Researcher: A tryptophan sits on a helix of our target, DNA polymerase III subunit chi from an Acidobacteriota bacterium, beside a loop bearing a phenylalanine and a proline. The binder is a 65-residue minibinder.

The target sequence is MSSCIFHDTGAERRDPCLFGIVESALSRRERVLIYADGEARAADIDRMLWVLKQESFLPHRVMREEDRDAEIPVAIVTVEINPAQAGILIADGHCGLDFAVRFRVIHEFVTRTSPGVHQACRERYRAYRSRQVAVEHLREG

The starting binder is MSELEELLERFRLHLKEAIRRVKELESGVIKGSKEAIEEFKEIIEILNKNYKEFIKKLEELIKKQ

Co-folded model of the target and the binder:
Amino acid sequence: MSSCIFHDTGAERRDPCLFGIVESALSRRERVLIYADGEARAADIDRMLWVLKQESFLPHRVMREEDRDAEIPVAIVTVEINPAQAGILIADGHCGLDFAVRFRVIHEFVTRTSPGVHQACRERYRAYRSRQVAVEHLREG
Amino acid sequence: MSELEELLERFRLHLKEAIRRVKELESGVIKGSKEAIEEFKEIIEILNKNYKEFIKKLEELIKKQ
């Protein structure tokens, strides 16, 4: 049974939110897959996980189809693969819903800086519900 | 697992990935990796500062024992 959380952040708070999700998951010894839209975004996330916060050692790797390493708890991908065997998905990019619903927990992002992004988020929200995924909307106050 | 054991395991995996990145850059140096090496050099400089803080944390934990 999958659950999905839509994080309703401003653009400035999206990356700190993503970082916090990873940090929290690792403190619980859970594994994370981060789906990024393109290599440039994957590189940005990779750099952030290396440097954003002192004392937060977050083992991670940008992984390709040929990569298999069950030891690394955080995988960043740009294709629909799960080489980290993660139960948690961070859909920073919009992966296909058939892929996303394979994860126990799905993290999606909403921003209010683009009407097109907001419309896409509403469409994905409905799509998750039609697949009987429990959906939650977390608003930053 | 104790707080110290968790920190050490996370550090071990983090360091292992940093070393793997260096090895990948060495094997890919031939293919436009000059920019990639320079980029990771900047990351390593930041990590050196973070490791100093980590050493202070270890010293504090040892002192509490």
């Amino acid at each position: 049974m999958s659950s999905c959380i839509f994080h309703d952040t401003g653009a400035e708070r999206r990356d700190p939110c993503l970082f916090g999700i990873v940090e929290s998951a690792l403190s619980r010894r859970e594994r994370v897959l981060i789906y990024a839209d393109g290599e440039a975004r994957a590189a940005d996330i990779d750099r952030m996980l290396w440097v954003l916060k002192q004392e937060s050692f977050l083992p991670h790797r940008v992984m390709r189809e040929e990569d298999r390493d069950a030891e690394i708890p955080v995988a960043i991908v740009t294709v629909e693969i799960n080489p980290a065997q993660a139960g948690i998905l961070i859909a920073d990019g919009h992966c296909g819903l058939d892929f996303a619903v394979r994860f126990r927990v799905i993290h999606e992002f909403v921003t209010r800086t683009s009407p097109g992004v907001h419309q896409a988020c509403r469409e994905r929200y409905r799509a998750y519900r039609s697949r009987q995924v429990a959906v939650e909307h977390l608003r930053e106050g | 697992m104790s707080e110290l054991e968790e920190l050490l395991e996370r550090f071990r995996l983090h360091l292992k990935e940093a070393i793997r990145r260096v090895k990948e850059l060495e094997s890919g140096v031939i293919k436009g990796s000059k920019e990639a090496i320079e980029e990771f050099k900047e990351i390593i400089e930041i990590l050196n500062k973070n490791y100093k803080e980590f050493i202070k944390k270890l010293e504090e934990l040892i002192k509490k024992q």

Modeller: Its two helices meet the target's Trp50, Phe57 and Pro59, with charged residues around them. Every structure here is computed, and every verdict on binding is a prediction from a model rather than a measurement.

Researcher: Each mutation goes into the template, meaning the best design so far. Gain, loss or no change from I43M?

Modeller: A predicted gain, so it becomes the template. On the binder's second helix, Ile43 touches the target's Trp50 and Val51, while Met43 touches only Trp50. A flexible, unbranched chain may fit that ring better. Binder Arg10 and Asn50 also gain hydrogen bonds to the target's backbone.

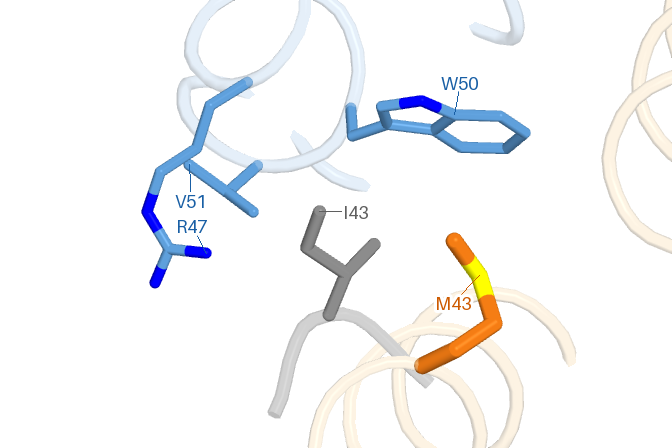
I43M beside target Arg47, Trp50 and Val51, with the old side chain gray, the new one orange and target residues blue. In every panel, a dashed line is a polar contact in that particular model; a bond that most other predictions lack is treated as absent in the text.

Researcher: R10Y would impair recognition of the target. True?

Modeller: True, as predicted. Arg10, on the first helix, hydrogen-bonds to the backbone of target Ser56 and touches Pro59. Tyrosine lies against Leu26, Pro59 and Pro73, but the bond goes and the binder shifts. The extra nonpolar contact apparently cannot compensate.

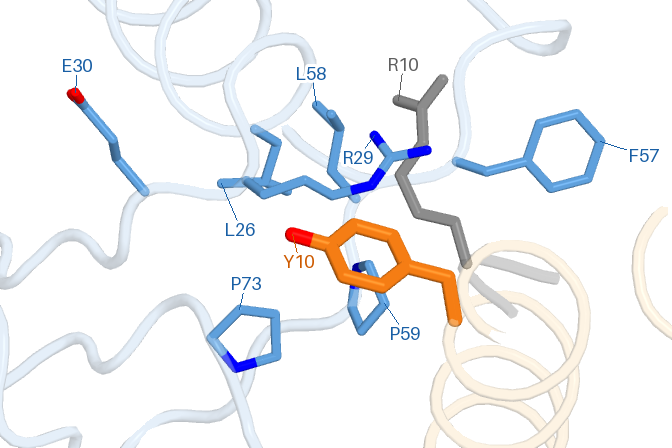
R10Y with target Leu26, Arg29, Phe57, Pro59 and Pro73.

Researcher: Is I19D/M43I a stronger binder than the template, or a weaker one?

Modeller: Weaker, by prediction. Binder position 19 has no steady target contact either way, and the restored Ile43 loses hold of Trp50. Aspartate could also destabilize the first helix, so either mutation may be responsible.

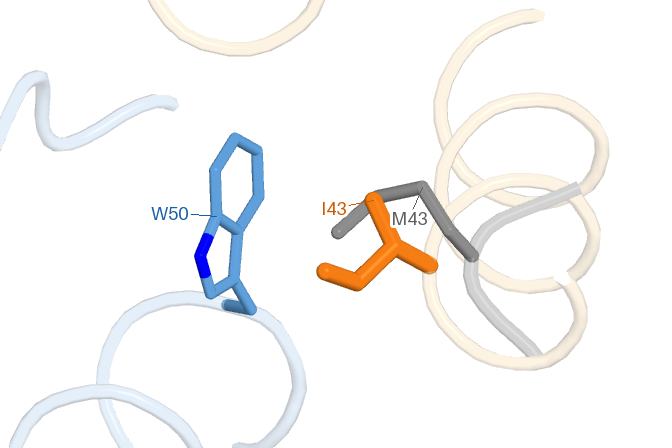
M43I beside target Trp50.

Researcher: How does F54L change affinity?

Modeller: It is predicted to lower it. Both side chains reach from the second helix to the target's Phe57, but leucine offers a smaller, nonaromatic surface. Binder Glu17 and Ala18 also lose Trp50, suggesting that the fit changes farther away.

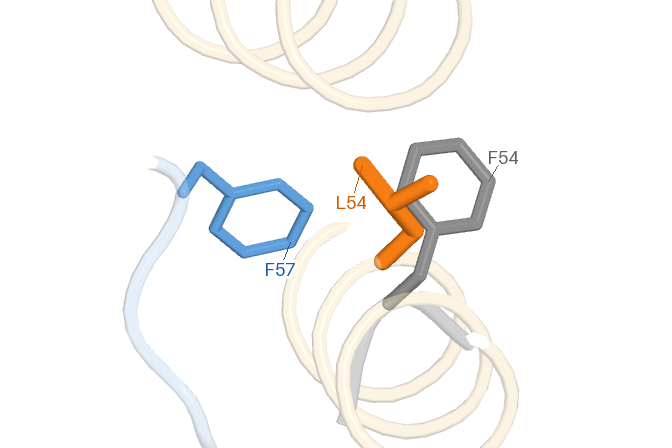
F54L beside target Phe57, with the old binder laid onto the new pose.

Researcher: Suppose E9F/F54Y were introduced. What would happen to binding?

Modeller: It is expected to weaken greatly, and no reliable bound arrangement emerges. Binder Glu9 loses the charge that pairs with target Arg29, and position 54 gains a hydroxyl near Phe57. Their effects cannot be separated.

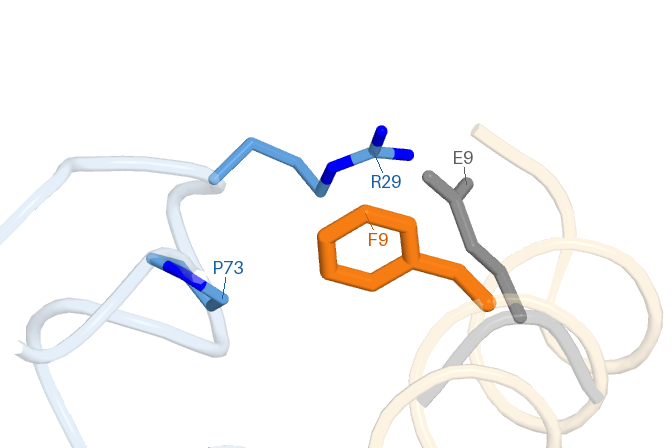
E9F near target Arg29 and Pro73.

Researcher: Does M1L/L13W improve complementarity?

Modeller: No, predicted binding worsens. At the binder's tip, Leu1 only grazes target Arg29, which Met1 rests against. Trp13 keeps Pro59 but trades Glu71 for Pro73, and neighboring salt bridges to the target's Asp69 and Glu71 disappear. The bulky ring may crowd that edge.

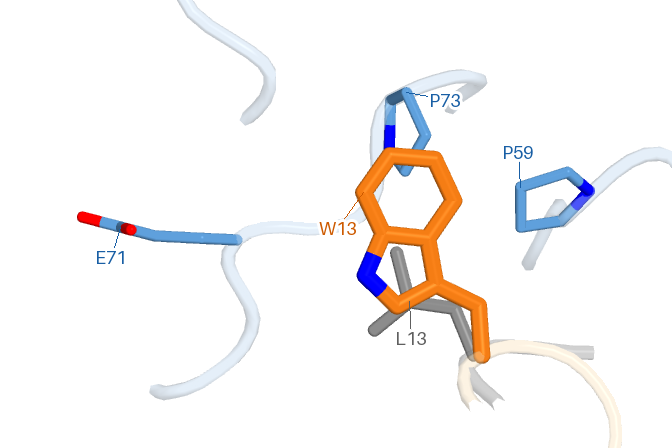
L13W with target Pro59, Glu71 and Pro73.

Researcher: Gain, loss or no change from H14N/K16R?

Modeller: A large predicted gain, and both join Met43 in the template. On the first helix, Asn14 retains histidine's contacts with target Trp50 and Phe57. Arg16 retains lysine's salt bridges to Asp69 and Glu71, despite approaching the positive Arg61. Binder Glu6 replaces Glu9 as Arg29's partner. A smaller residue at 14 and a broader charged group at 16 may seat the helix better, but neither earns the credit alone.

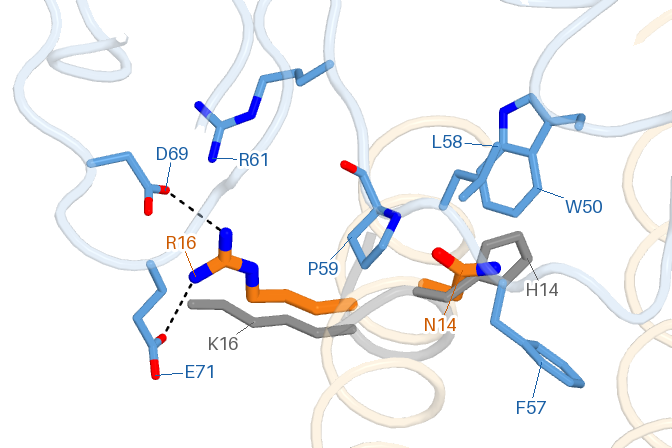
H14N/K16R with target Trp50, Phe57, Arg61, Asp69 and Glu71.

Researcher: N14I/E42L would impair recognition. True?

Modeller: True, and severely, in the prediction. Ile14 still touches Trp50 and Phe57. On the second helix, Leu42 meets target Val51 but forfeits Glu42's salt bridge to Arg47. That lost pairing or a poor fit for branched isoleucine could explain it.

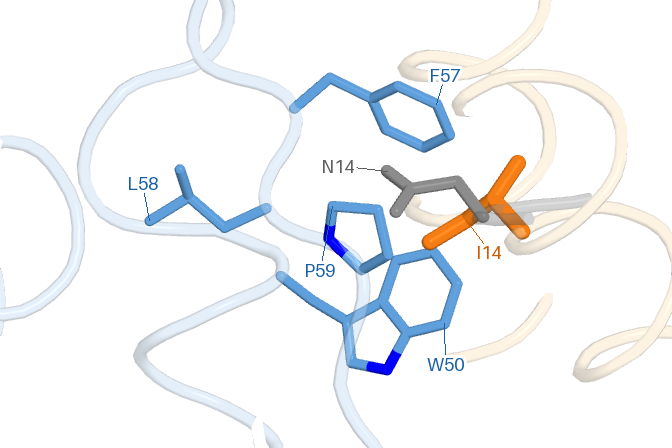
N14I with target Trp50, Phe57, Leu58 and Pro59.

Researcher: Is E6M/R20L stronger or weaker?

Modeller: Far weaker as modelled, with no trustworthy placement of the binder. Methionine cannot replace Glu6's salt bridge to target Arg29. Leu20 removes a like charge beside target Arg61, but any relief is evidently insufficient.

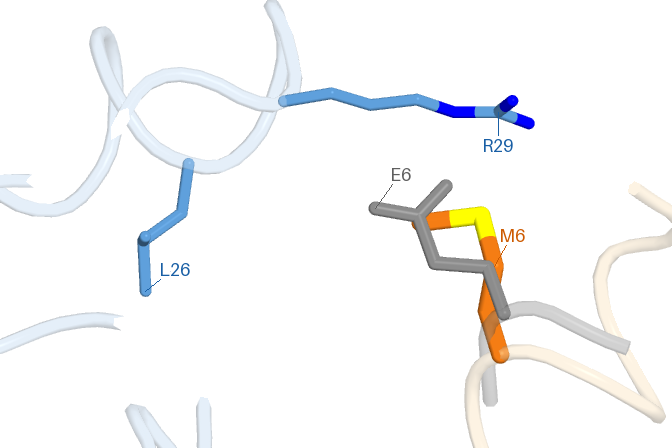
E6M near target Leu26 and Arg29.

Researcher: How does F11L/N14D change affinity?

Modeller: Predicted affinity drops sharply. Leu11 still meets the target's Phe57, and Asp14 still meets Trp50 and Phe57, but binder Arg10 loses its bond to Ser56. A negative charge between aromatic rings may be costly, as may shrinking position 11.

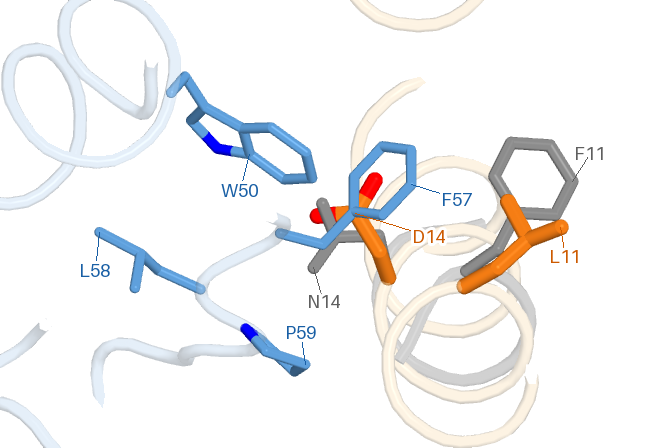
F11L/N14D with target Trp50, Phe57, Leu58 and Pro59.

Researcher: Suppose I46V were introduced?

Modeller: Binding is expected to weaken greatly. This second-helix residue keeps the target's Trp50 and exchanges Val51 for Gln54, while binder Phe11 and Asn14 lose Phe57. Removing a methyl group seems to alter how the helices sit here.

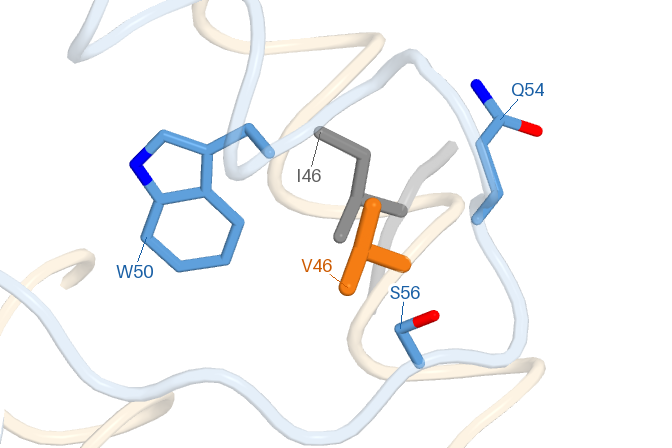
I46V with target Trp50, Gln54 and Ser56, the old binder laid onto the new pose.

Researcher: Does E6F improve complementarity?

Modeller: No, predicted binding is far worse, and the complex cannot be modelled with confidence. Because this mutation stands alone, it suggests that Glu6's pairing with target Arg29 matters and that a ring is no substitute.

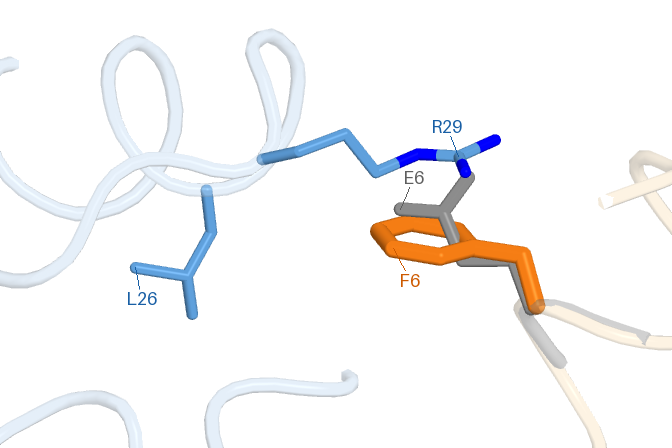
E6F near target Leu26 and Arg29.

Researcher: Gain, loss or no change from E6S/E17D?

Modeller: A large predicted loss. Ser6 hardly reaches target Arg29. Midway along the first helix, Asp17 hydrogen-bonds to Trp50 but gives up Glu17's salt bridge to Arg61 and its contact with Ile72. Both replacements are probably too short for the old partners.

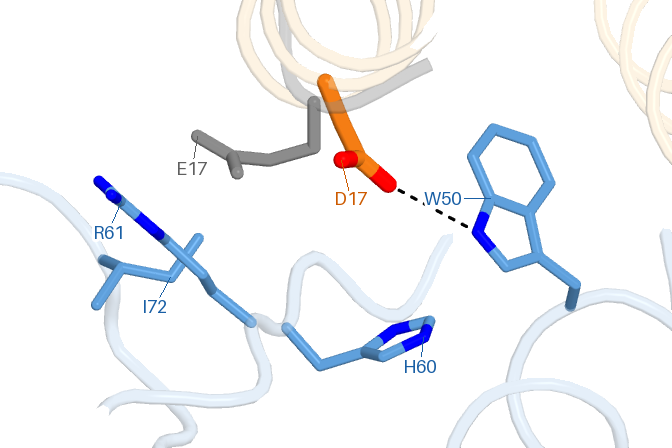
E17D with target Trp50, His60, Arg61 and Ile72.

Researcher: S27P/M43I would impair recognition. True?

Modeller: True, the predicted impairment is large. Binder position 27 makes no lasting target contact, though proline could distort the end of the first helix. Ile43 again loses Trp50, so both mutations are suspects.

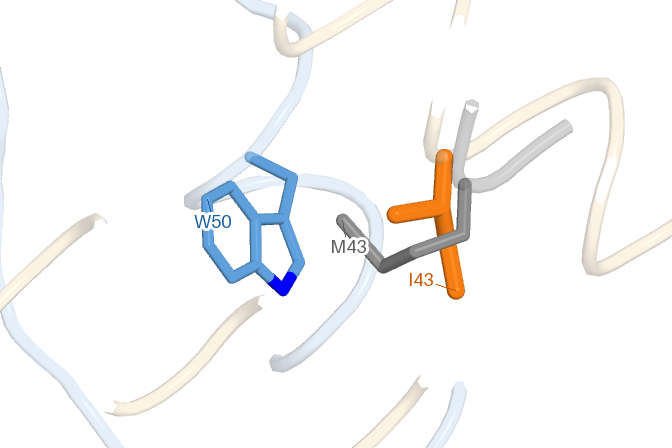
M43I beside target Trp50.

Researcher: Is F11L/E17L stronger or weaker?

Modeller: Much weaker, by prediction. Leu11 keeps the target's Phe57. Leu17 touches Trp50, Pro59, His60 and Ile72 but cannot pair with Arg61. The binder shifts and its Met1 leaves Arg29, so a hydrophobic residue at 17 does not seem to make up for what the pair removes.

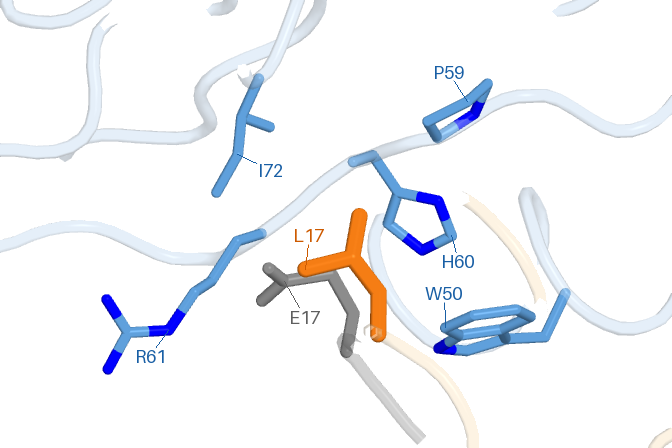
E17L with target Trp50, Pro59, His60, Arg61 and Ile72.

Researcher: How does A18V/I46V change affinity?

Modeller: It is predicted to raise it, and both enter the template. Val18, on the first helix, only brushes target Trp50, which Ala18 rests against. Val46 keeps Trp50 and trades Val51 for Gln54 and Phe57. Since I46V alone fares far worse on the same template, Val18 makes the difference in this pairing. Added bulk on one helix may offset its removal from the other, though the contacts do not establish that.

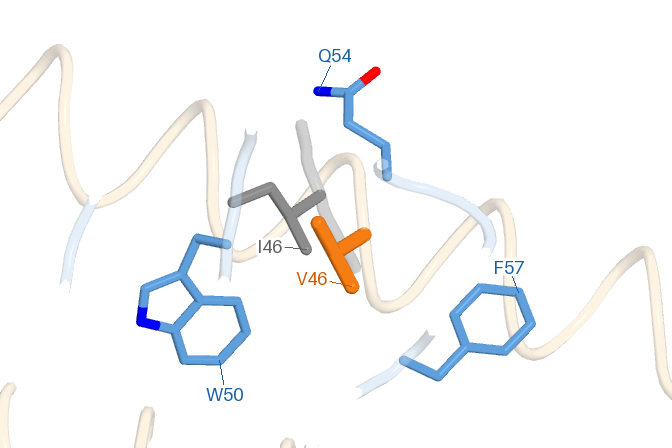
I46V with target Trp50, Gln54 and Phe57, the old binder laid onto the new pose.

Researcher: Suppose R20H/M43I were introduced?

Modeller: Binding is expected to weaken greatly. His20 stays against target Arg61 without the like charge, and Ile43 keeps Trp50 this time. Binder Met1 and Arg10 lose their hydrogen bonds to Arg29 and Ser56, but the local contacts do not explain why.

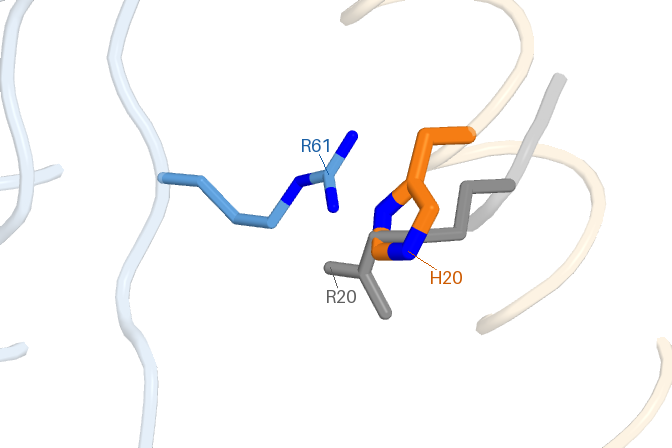
R20H beside target Arg61.

Researcher: Which design is best overall?

Modeller: The one carrying H14N/K16R/A18V/I43M/I46V, predicted to bind far better than the start, with a confidently modelled interface.

Its sequence is MSELEELLERFRLNLREVIRRVKELESGVIKGSKEAIEEFKEMIEVLNKNYKEFIKKLEELIKKQ

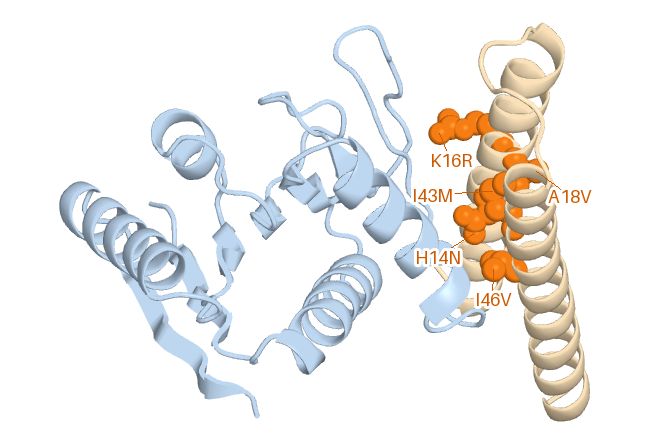
The final complex, with the target pale blue, the binder pale orange and side chains that differ from the start as orange spheres.

Researcher: What does this target want from a binder?

Modeller: The predictions favor a close fit around its Trp50, Phe57 and Pro59. On the binder, that means flexible Met43, small neutral Asn14, Leu13, and Val46 provided Val18 accompanies it. Arg10 supplies a hydrogen bond to the target's Ser56 backbone.

Around that center, they favor complementary charges: binder Glu6 for target Arg29, Glu42 for Arg47, Arg21 for Asp46, and Arg12 and Arg16 for the acidic Asp69 and Glu71 patch. Keeping binder Glu17 and Arg20 beside Arg61 and retaining Phe11 and Phe54 is also favored, although much of that evidence comes from paired mutations.

They disfavor replacing charged rim residues with hydrophobic ones, putting large rings at binder positions 6, 10 or 13, and shortening position 46 by itself.